Mutating a nanobody against a Micromonospora DUF2690 domain-containing protein

Target sequence: MAAQQGCQTGAYVVVGFTLKDQNVTKQTHGDLWYSPACRAMWGDFNVPELMYPITGQLWTQPEYGGVNRLAASTTLVDTGNWTTPMVDWQQSVKFCGSHKGGIDPDMDLPSQGYNACTAWR

Starting nanobody, numbered sequentially along the chain: QVQLQESGGGLVQAGGSLRLSCAASERLSDDYAMGWFRQAPGREREFLAQIRLRRGSTYYAESVKDRTTISRDNAKNTVYLEMNNLNADDTGIYFCAAGRGPQVLEEGTVDYWGQGTQVTVSS

In silico complex, binder last:
């Protein structure tokens, strides 16, 4: 997440999750970030060890009904960090990690597991 | 400045129910959550419940979630706390709070506090 000009100021982690993989000793962690300056959210993965690809997804949910929207998705094939694009916090936001190529954002997935999500924020 | 006014405190019997109101002096933006904390004598102030003004989604402290309900009336800029099956440990000062941002309310991130209302649970 390079030059998000001004958006890094005062930004903080709202909530995170742990993506479990029995084939590694260091687990992937995802964090949902918020910028008060930009009124925006994004997801950040830290992948210290990876045996098989995983998928990161950022979902948005309209305030008063409507269809959940997949705002960002990527397949991670190597170690390192991945940061989603920002989305406006005008709508609820959920960040997920998956070994199955994606998840149903309406599922109540735990904050740690083989597939994991934050709660809607 | 936004002012939060609690009402509904007082003396209640053990096993009874608590019903508090908190009115905001003006409408808060949808970026806020409103909620409740309490402070028992000699203890630190603890979070009880919140409601997000955008969608009305609720979050409860684990210790009280089974007997607590937070709700709101948008037309009156008011949130309500109902807690059932009270016991002596529920005695304390109950504070309304409002804070901006997606996090669950924490003492350090609350923007507005009410003055508090005393609730005393008799044996």
């Amino acid at each position: 997440m390079a030059a998000q000009q001004g958006c890094q100021t005062g930004a903080y982690v709202v909530v995170g999750f742990t993506l479990k993989d029995q084939n590694v000793t260091k687990q992937t962690h995802g964090d949902l970030w918020y910028s008060p300056a930009c009124r925006a959210m994004w997801g950040d993965f830290n992948v210290p060890e990876l045996m098989y690809p995983i998928t990161g997804q950022l979902w948005t949910q309209p305030e008063y009904g409507g269809v959940n929207r997949l705002a960002a998705s990527t397949t991670l094939v190597d170690t390192g960090n991945w940061t989603t694009p920002m989305v406006d916090w005008q709508q609820s936001v959920k960040f997920c990690g998956s070994h199955k190529g994606g998840i149903d954002p309406d599922m109540d997935l735990p904050s740690q597991g083989y597939n994991a999500c934050t709660a809607w924020r | 400045q936004v002012q939060l006014q609690e009402s509904g405190g007082g003396l209640v019997q053990a096993g009874g129910s608590l019903r508090l109101s908190c009115a905001a002096s003006e409408r808060l933006s949808d970026d806020y959550a409103m909620g409740w904390f309490r402070q028992a004598p000699g203890r630190e102030r603890e979070f009880l419940a919140q409601i997000r003004l955008r969608r009305g989604s609720t979050y409860y402290a684990e210790s009280v979630k089974d007997r607590t309900t937070i709700s709101r009336d948008n037309a009156k800029n008011t949130v309500y706390l109902e807690m059932n099956n009270l016991n002596a440990d529920d005695t304390g000062i109950y504070f309304c709070a409002a804070g901006r941002g997606p996090q669950v309310l924490e003492e350090g991130t609350v923007d507005y506090w009410g003055q508090g209302t005393q609730v005393t649970v008799s044996s």

All structures and binding outcomes described here are computed predictions, not measurements.

1. The first variant carries p.Tyr59Asp in the binder's CDR2. The starting design cannot be placed reliably on the target, so Tyr59 has no known contacts. Applied to this binder, the mutation is predicted to be highly beneficial, and it is kept. Asp59 forms a salt bridge with target Arg121, which probably anchors the nanobody in a defined orientation.

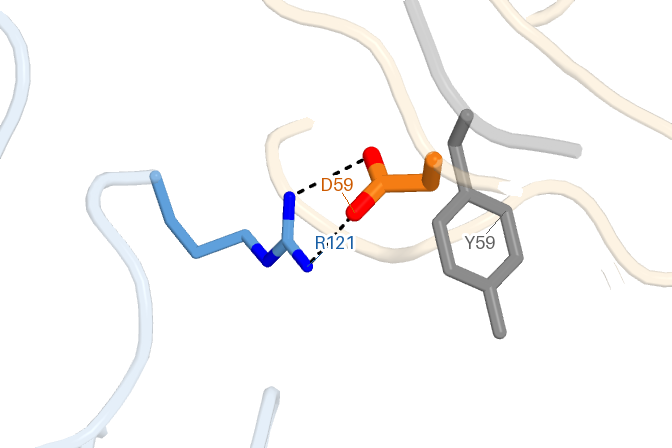
The p.Tyr59Asp site with target Arg121, showing the old side chain in gray, the new one in orange and target residues in blue. Each close-up shows one of several predicted models, with close polar atoms joined by dashes; only those that persist from model to model count as bonds in the text.

2. Next comes p.Asp31Glu+p.Arg55Ile. In CDR1, Asp31 pairs with target Arg39 and rests on Trp89; in CDR2, Arg55 hydrogen-bonds to target Gln61 and lies against Glu63. Swapped into the best design so far, the pair boosts predicted binding, and both are carried forward. Glu31 keeps the salt bridge, while Ile55 only grazes target Tyr64, Gln90 and Ser92. Binder Arg52 and Arg54 are no longer close to target arginines, and the backbone of binder Pro102 gains a hydrogen bond to target Arg121. Reduced repulsion may help, but neither mutation can be credited alone.

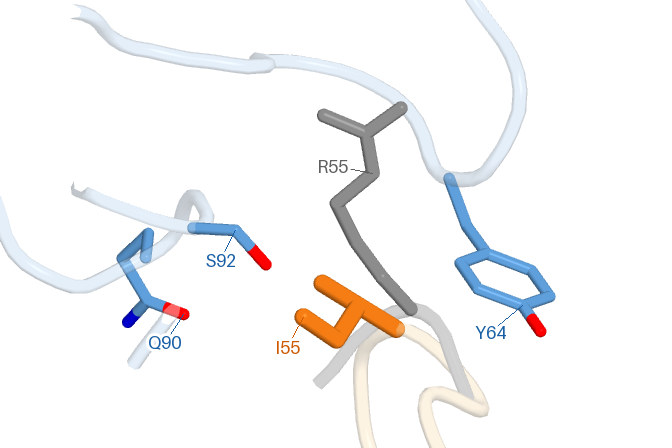
The p.Arg55Ile site with target Tyr64, Gln90 and Ser92, the old binder overlaid on the new pose.

3. The p.Asp30Arg variant alters a CDR1 residue that just brushes target Arg39. Its predicted binding is much weaker than that of the best design so far, and Asp30 stays. Arg30 finds no steady partner, and binder Pro102 loses its hydrogen bond to target Arg121. A positive charge is probably unwelcome so near the target's Arg39.

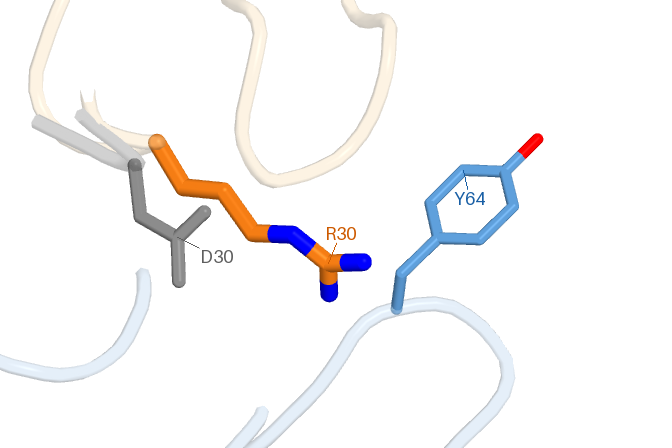
The p.Asp30Arg site with target Tyr64, the old binder overlaid on the new pose.

4. With p.Asp59Trp, an indole replaces the carboxylate paired with target Arg121. The predicted effect on binding, judged against the best design so far, is a reduction, so Asp59 remains. Trp59 leans on target Ala119, but the salt bridge disappears, as do binder Pro102's contacts with Arg121. The new hydrophobic contact seems a poor substitute for the charge pair.

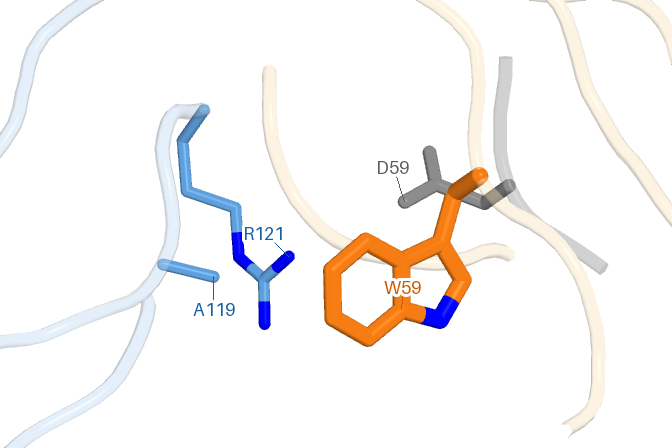
The p.Asp59Trp site with target Ala119 and Arg121.

5. The mutation p.Ser57Asp changes a CDR2 serine lying against target Tyr64. It is predicted to be detrimental to binding and is dropped. Asp57 still touches Tyr64 but gains no salt bridge, and binder Pro102 loses its hydrogen bond to target Arg121. A short, charged side chain may be costly to shield from water beside this aromatic ring.

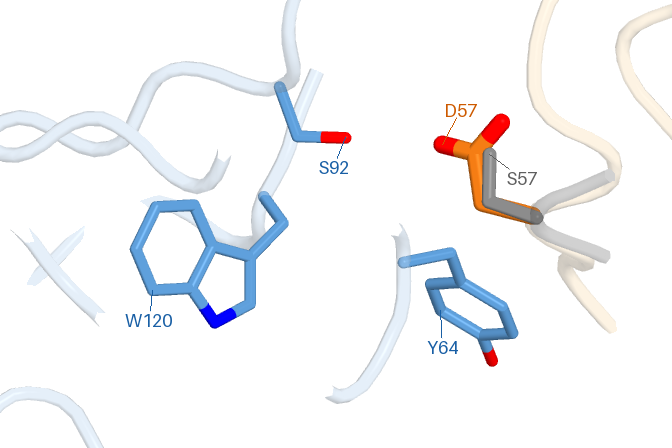
The p.Ser57Asp site with target Tyr64, Ser92 and Trp120.

6. In p.Arg54His, the residue replaced is a CDR2 arginine resting on target Gln90. Introduced into the best design so far, the change boosts modelled binding and is retained. His54 keeps that contact, binder Asp30 gains a hydrogen bond to Gln90, and binder Ile55 settles against target Gln90 and Gln91. The smaller, largely neutral ring may let its neighbours fit this target loop more closely.

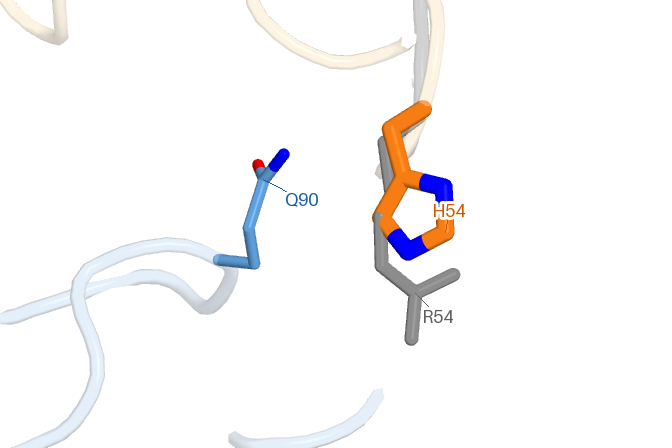
The p.Arg54His site with target Gln90.

7. The variant p.Asp59Glu+p.Gly101Asp lengthens the acid paired with target Arg121 and replaces a CDR3 glycine that skims target Tyr12, Tyr34 and Trp89. Its computed binding is far weaker than that of the best design so far, and neither mutation is kept. No reliable pose emerges. Glu59 might misplace the charge, or Asp101 might crowd the aromatic rings; the two effects cannot be separated.

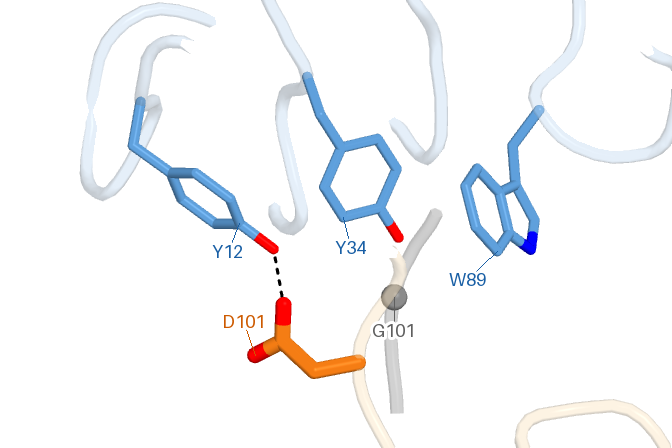
The p.Gly101Asp site with target Tyr12, Tyr34 and Trp89.

8. The mutation p.Ile55Tyr enlarges the side chain nestled against target Gln90 and Gln91. The predicted effect on binding is a large reduction, and Ile55 stays. Tyr55 hydrogen-bonds to the target backbone at Gln61, Gln90 and Ser92 and spreads over Pro62 to Tyr64. However, the hydrogen bonds from binder Arg52 to the target's Trp89 backbone and from binder Thr58 to target Tyr64 are lost. The ring apparently makes its contacts at the expense of its neighbours'.

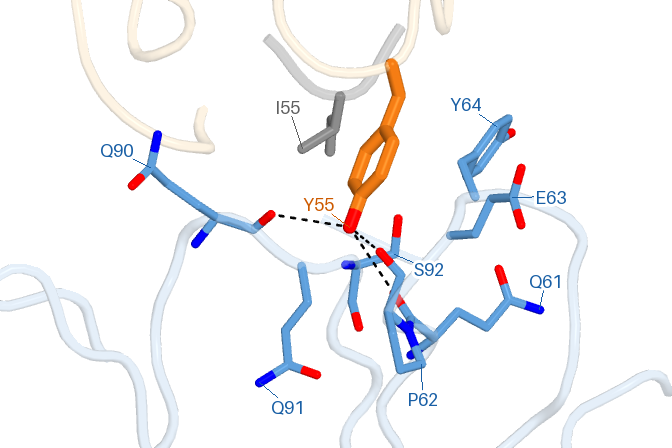
The p.Ile55Tyr site with target Gln61 to Tyr64 and Gln90 to Ser92.

9. With p.Glu31Asn, a shorter, neutral residue replaces the glutamate that pairs with target Arg39 and lies on Trp89. The mutation is predicted to be detrimental to binding and is set aside. Asn31 hardly reaches either partner, and binder Asp30, Arg52 and Thr58 lose hydrogen bonds to the target. Losing the charge, and perhaps the reach, seems to loosen the surrounding interface.

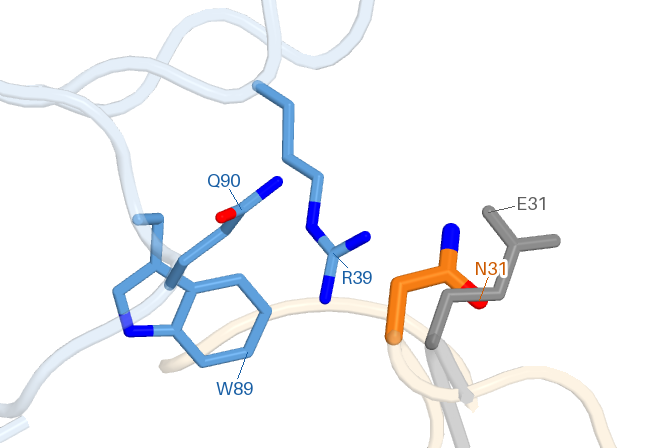
The p.Glu31Asn site with target Arg39, Trp89 and Gln90.

10. In CDR3, p.Gln103Leu replaces a glutamine that lies against target Tyr12 and hydrogen-bonds to it. Placed in the best design so far, it severely impairs predicted binding, so Gln103 remains. The variant cannot be positioned with confidence. Leucine is similar in size but cannot hydrogen-bond through its side chain, suggesting that the amide matters.

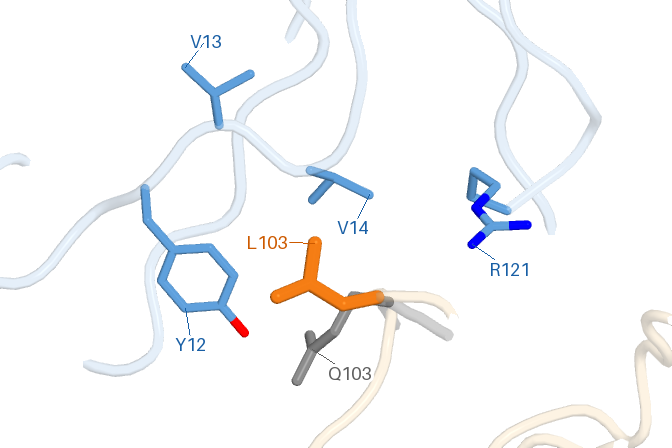
The p.Gln103Leu site with target Tyr12, Val13, Val14 and Arg121.

11. The p.Thr58Arg variant alters the CDR2 threonine that hydrogen-bonds to target Tyr64. Its modelled binding is much weaker than that of the best design so far, and it is discarded. Arg58 only grazes Tyr64, and binder Asp30 loses a hydrogen bond to target Gln90. The long side chain probably cannot reproduce threonine's close polar contact.

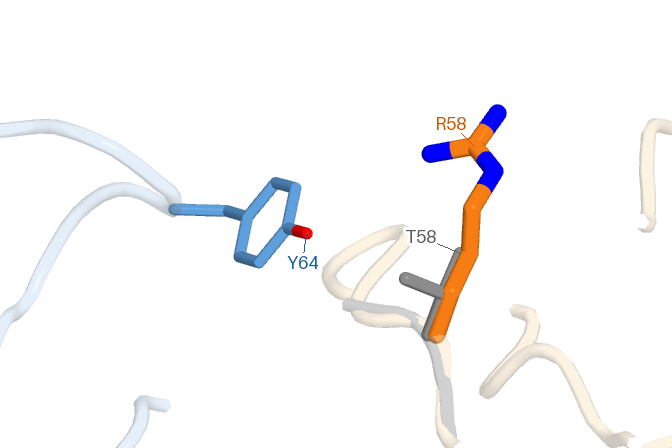
The p.Thr58Arg site with target Tyr64.

12. The mutation p.Ile55Gln puts a polar side chain where isoleucine meets target Gln90 and Gln91. Its computed effect on binding is a reduction, and Ile55 is retained. Gln55 turns toward target Glu63 and Tyr64, hydrogen-bonding to the backbone of Pro62 and Tyr64. As with Tyr55, binder Arg52 and Thr58 lose their hydrogen bonds. A compact, nonpolar residue here may best preserve the seating of CDR2.

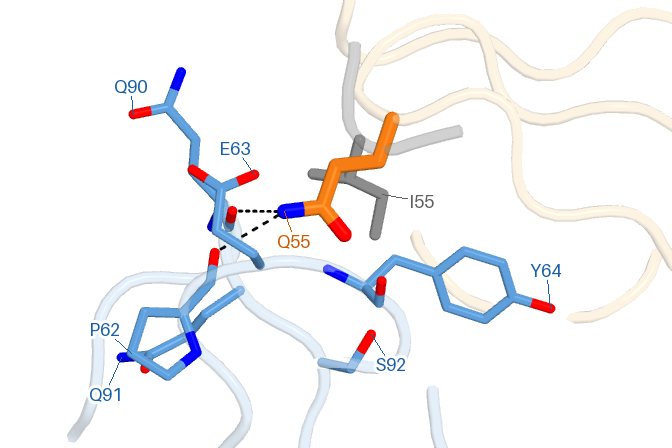
The p.Ile55Gln site with target Pro62 to Tyr64 and Gln90 to Ser92.

13. With p.Ser57Lys, a long, basic side chain replaces the serine against target Tyr64. Applied to this binder, it is predicted to be beneficial and is carried forward. Lys57 runs along target Tyr64, Ser92, Trp120 and Arg121 and hydrogen-bonds to the Trp120 backbone. Its reach, which serine and aspartate lack, appears to outweigh both the nearby positive charge of Arg121 and binder Pro102's lost packing against that arginine.

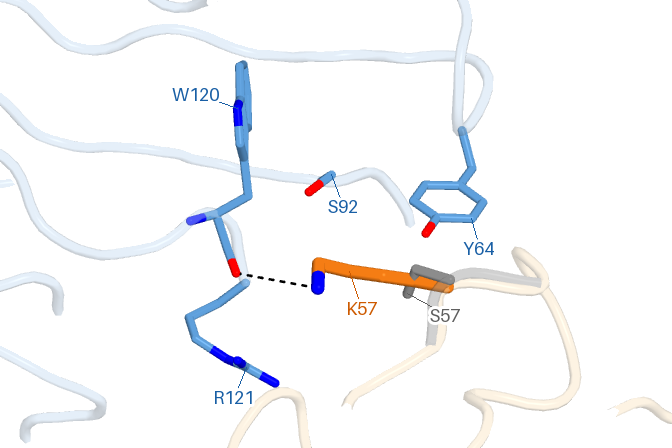
The p.Ser57Lys site with target Tyr64, Ser92, Trp120 and Arg121.

14. The mutation p.Pro102Tyr changes a CDR3 proline that sits among target Val14, Tyr34, Met41 and Trp89, its backbone hydrogen-bonded to Arg121. Swapped into the best design so far, it greatly impairs predicted binding and is not kept. No dependable pose is found. Tyrosine is probably too bulky for this hydrophobic patch, and it also lacks proline's backbone restraint.

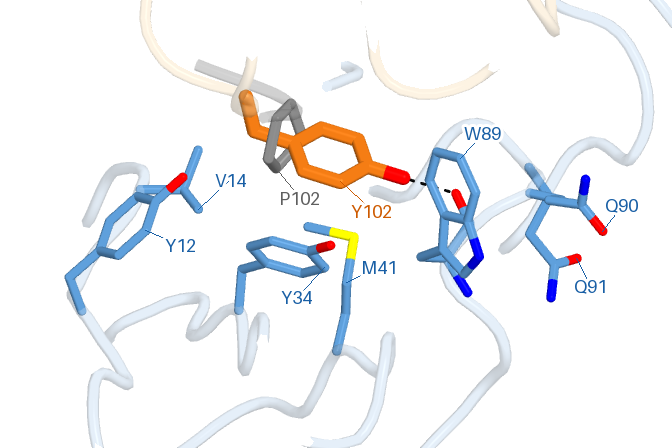
The p.Pro102Tyr site with target Val14, Tyr34, Met41 and Trp89 among its neighbours.

15. The p.Lys57Tyr variant replaces the lysine that stretches from target Tyr64 to the Trp120 backbone and Arg121. Its predicted binding is far weaker than that of the best design so far, so Lys57 stays. Tyr57 still meets target Tyr64, Ser92 and Trp120, but the hydrogen bond to Trp120 goes, as does binder Asp30's backbone bond to target Gln90. Bulk alone seems insufficient without lysine's flexibility and terminal amine.

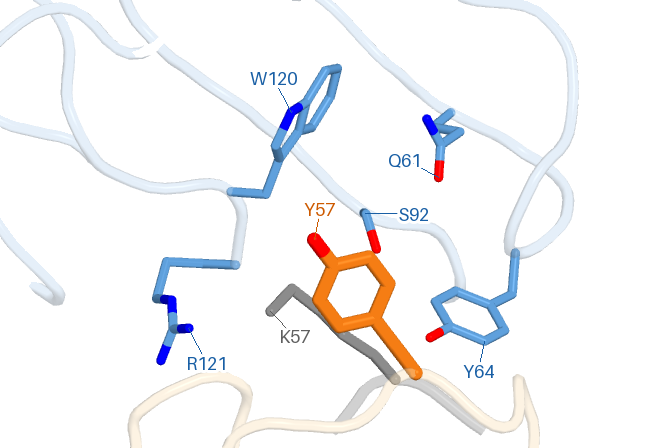
The p.Lys57Tyr site with target Tyr64, Ser92, Trp120 and Arg121.

16. In p.Pro102Gly, the ring seated among target Val14, Tyr34, Met41 and Trp89 is removed. The modelled effect on binding is a large reduction, and Pro102 remains. The complex has no trustworthy pose. Glycine presumably leaves the patch unfilled and the loop more mobile; together with the tyrosine result, this suggests a need for proline's size and rigidity.

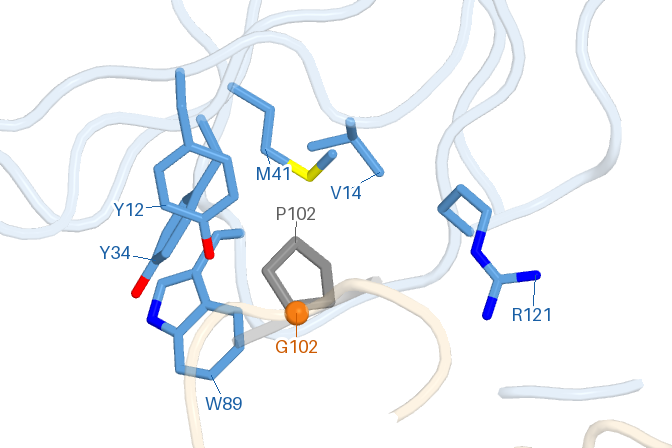
The p.Pro102Gly site with target Val14, Tyr34, Met41 and Trp89, the variant overlaid on the earlier design's pose.

17. The mutation p.Gln103Tyr substitutes a phenol for the amide that hydrogen-bonds to target Tyr12. It is predicted to be highly detrimental to binding and is dropped. The binder's placement is again uncertain. Unlike leucine, tyrosine can hydrogen-bond, so the site probably needs glutamine's geometry as well as its polarity.

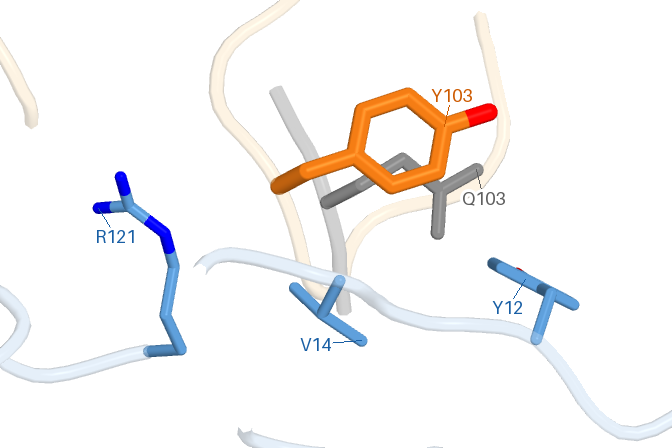
The p.Gln103Tyr site with target Tyr12, Val14 and Arg121.

The best design overall is variant 13, carrying p.Asp31Glu+p.Arg54His+p.Arg55Ile+p.Ser57Lys+p.Tyr59Asp. It has a confidently modelled interface and is predicted to bind far better than the starting nanobody.

Final sequence: QVQLQESGGGLVQAGGSLRLSCAASERLSDEYAMGWFRQAPGREREFLAQIRLHIGKTDYAESVKDRTTISRDNAKNTVYLEMNNLNADDTGIYFCAAGRGPQVLEEGTVDYWGQGTQVTVSS

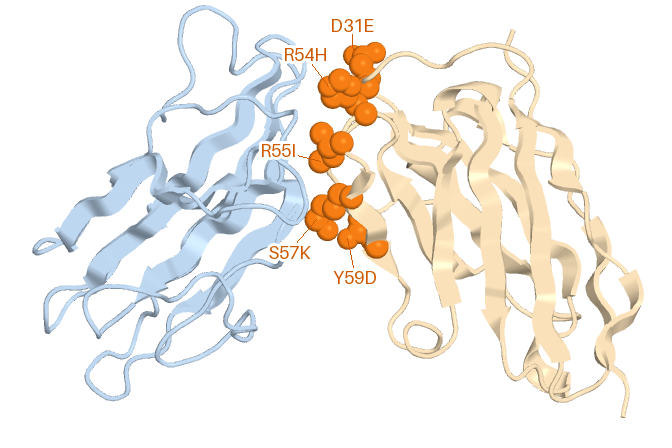
The final complex, with the target in pale blue, the binder in pale orange and side chains that differ from the start as orange spheres.

The predictions favor a binder that meets the target's arginines with acids. Binder Asp59 pairs with target Arg121, and CDR1 is best kept acidic near target Arg39: in the final model Asp30 makes that salt bridge while Glu31 rests on target Trp89.

Along CDR2, they favor histidine at 54 and compact, nonpolar isoleucine at 55 against the target's Gln90 loop, with Arg52 bonded to the backbone of target Trp89. Position 57 suits a long, flexible donor that reaches the target's Trp120 backbone, and 58 a small polar residue for target Tyr64. In CDR3, they favor rigid Pro102 on the target's hydrophobic patch and the Gln103 amide beside target Tyr12.

The changes to avoid, on these predictions, are arginine at binder positions 30 and 58, loss of the acid at 31 or 59, aspartate at 57, tyrosine at 55 or 57, and replacement of Pro102 or Gln103. Extra contacts, including those of tyrosine or glutamine at 55, are not expected to help when they displace the hydrogen bonds of neighbouring residues.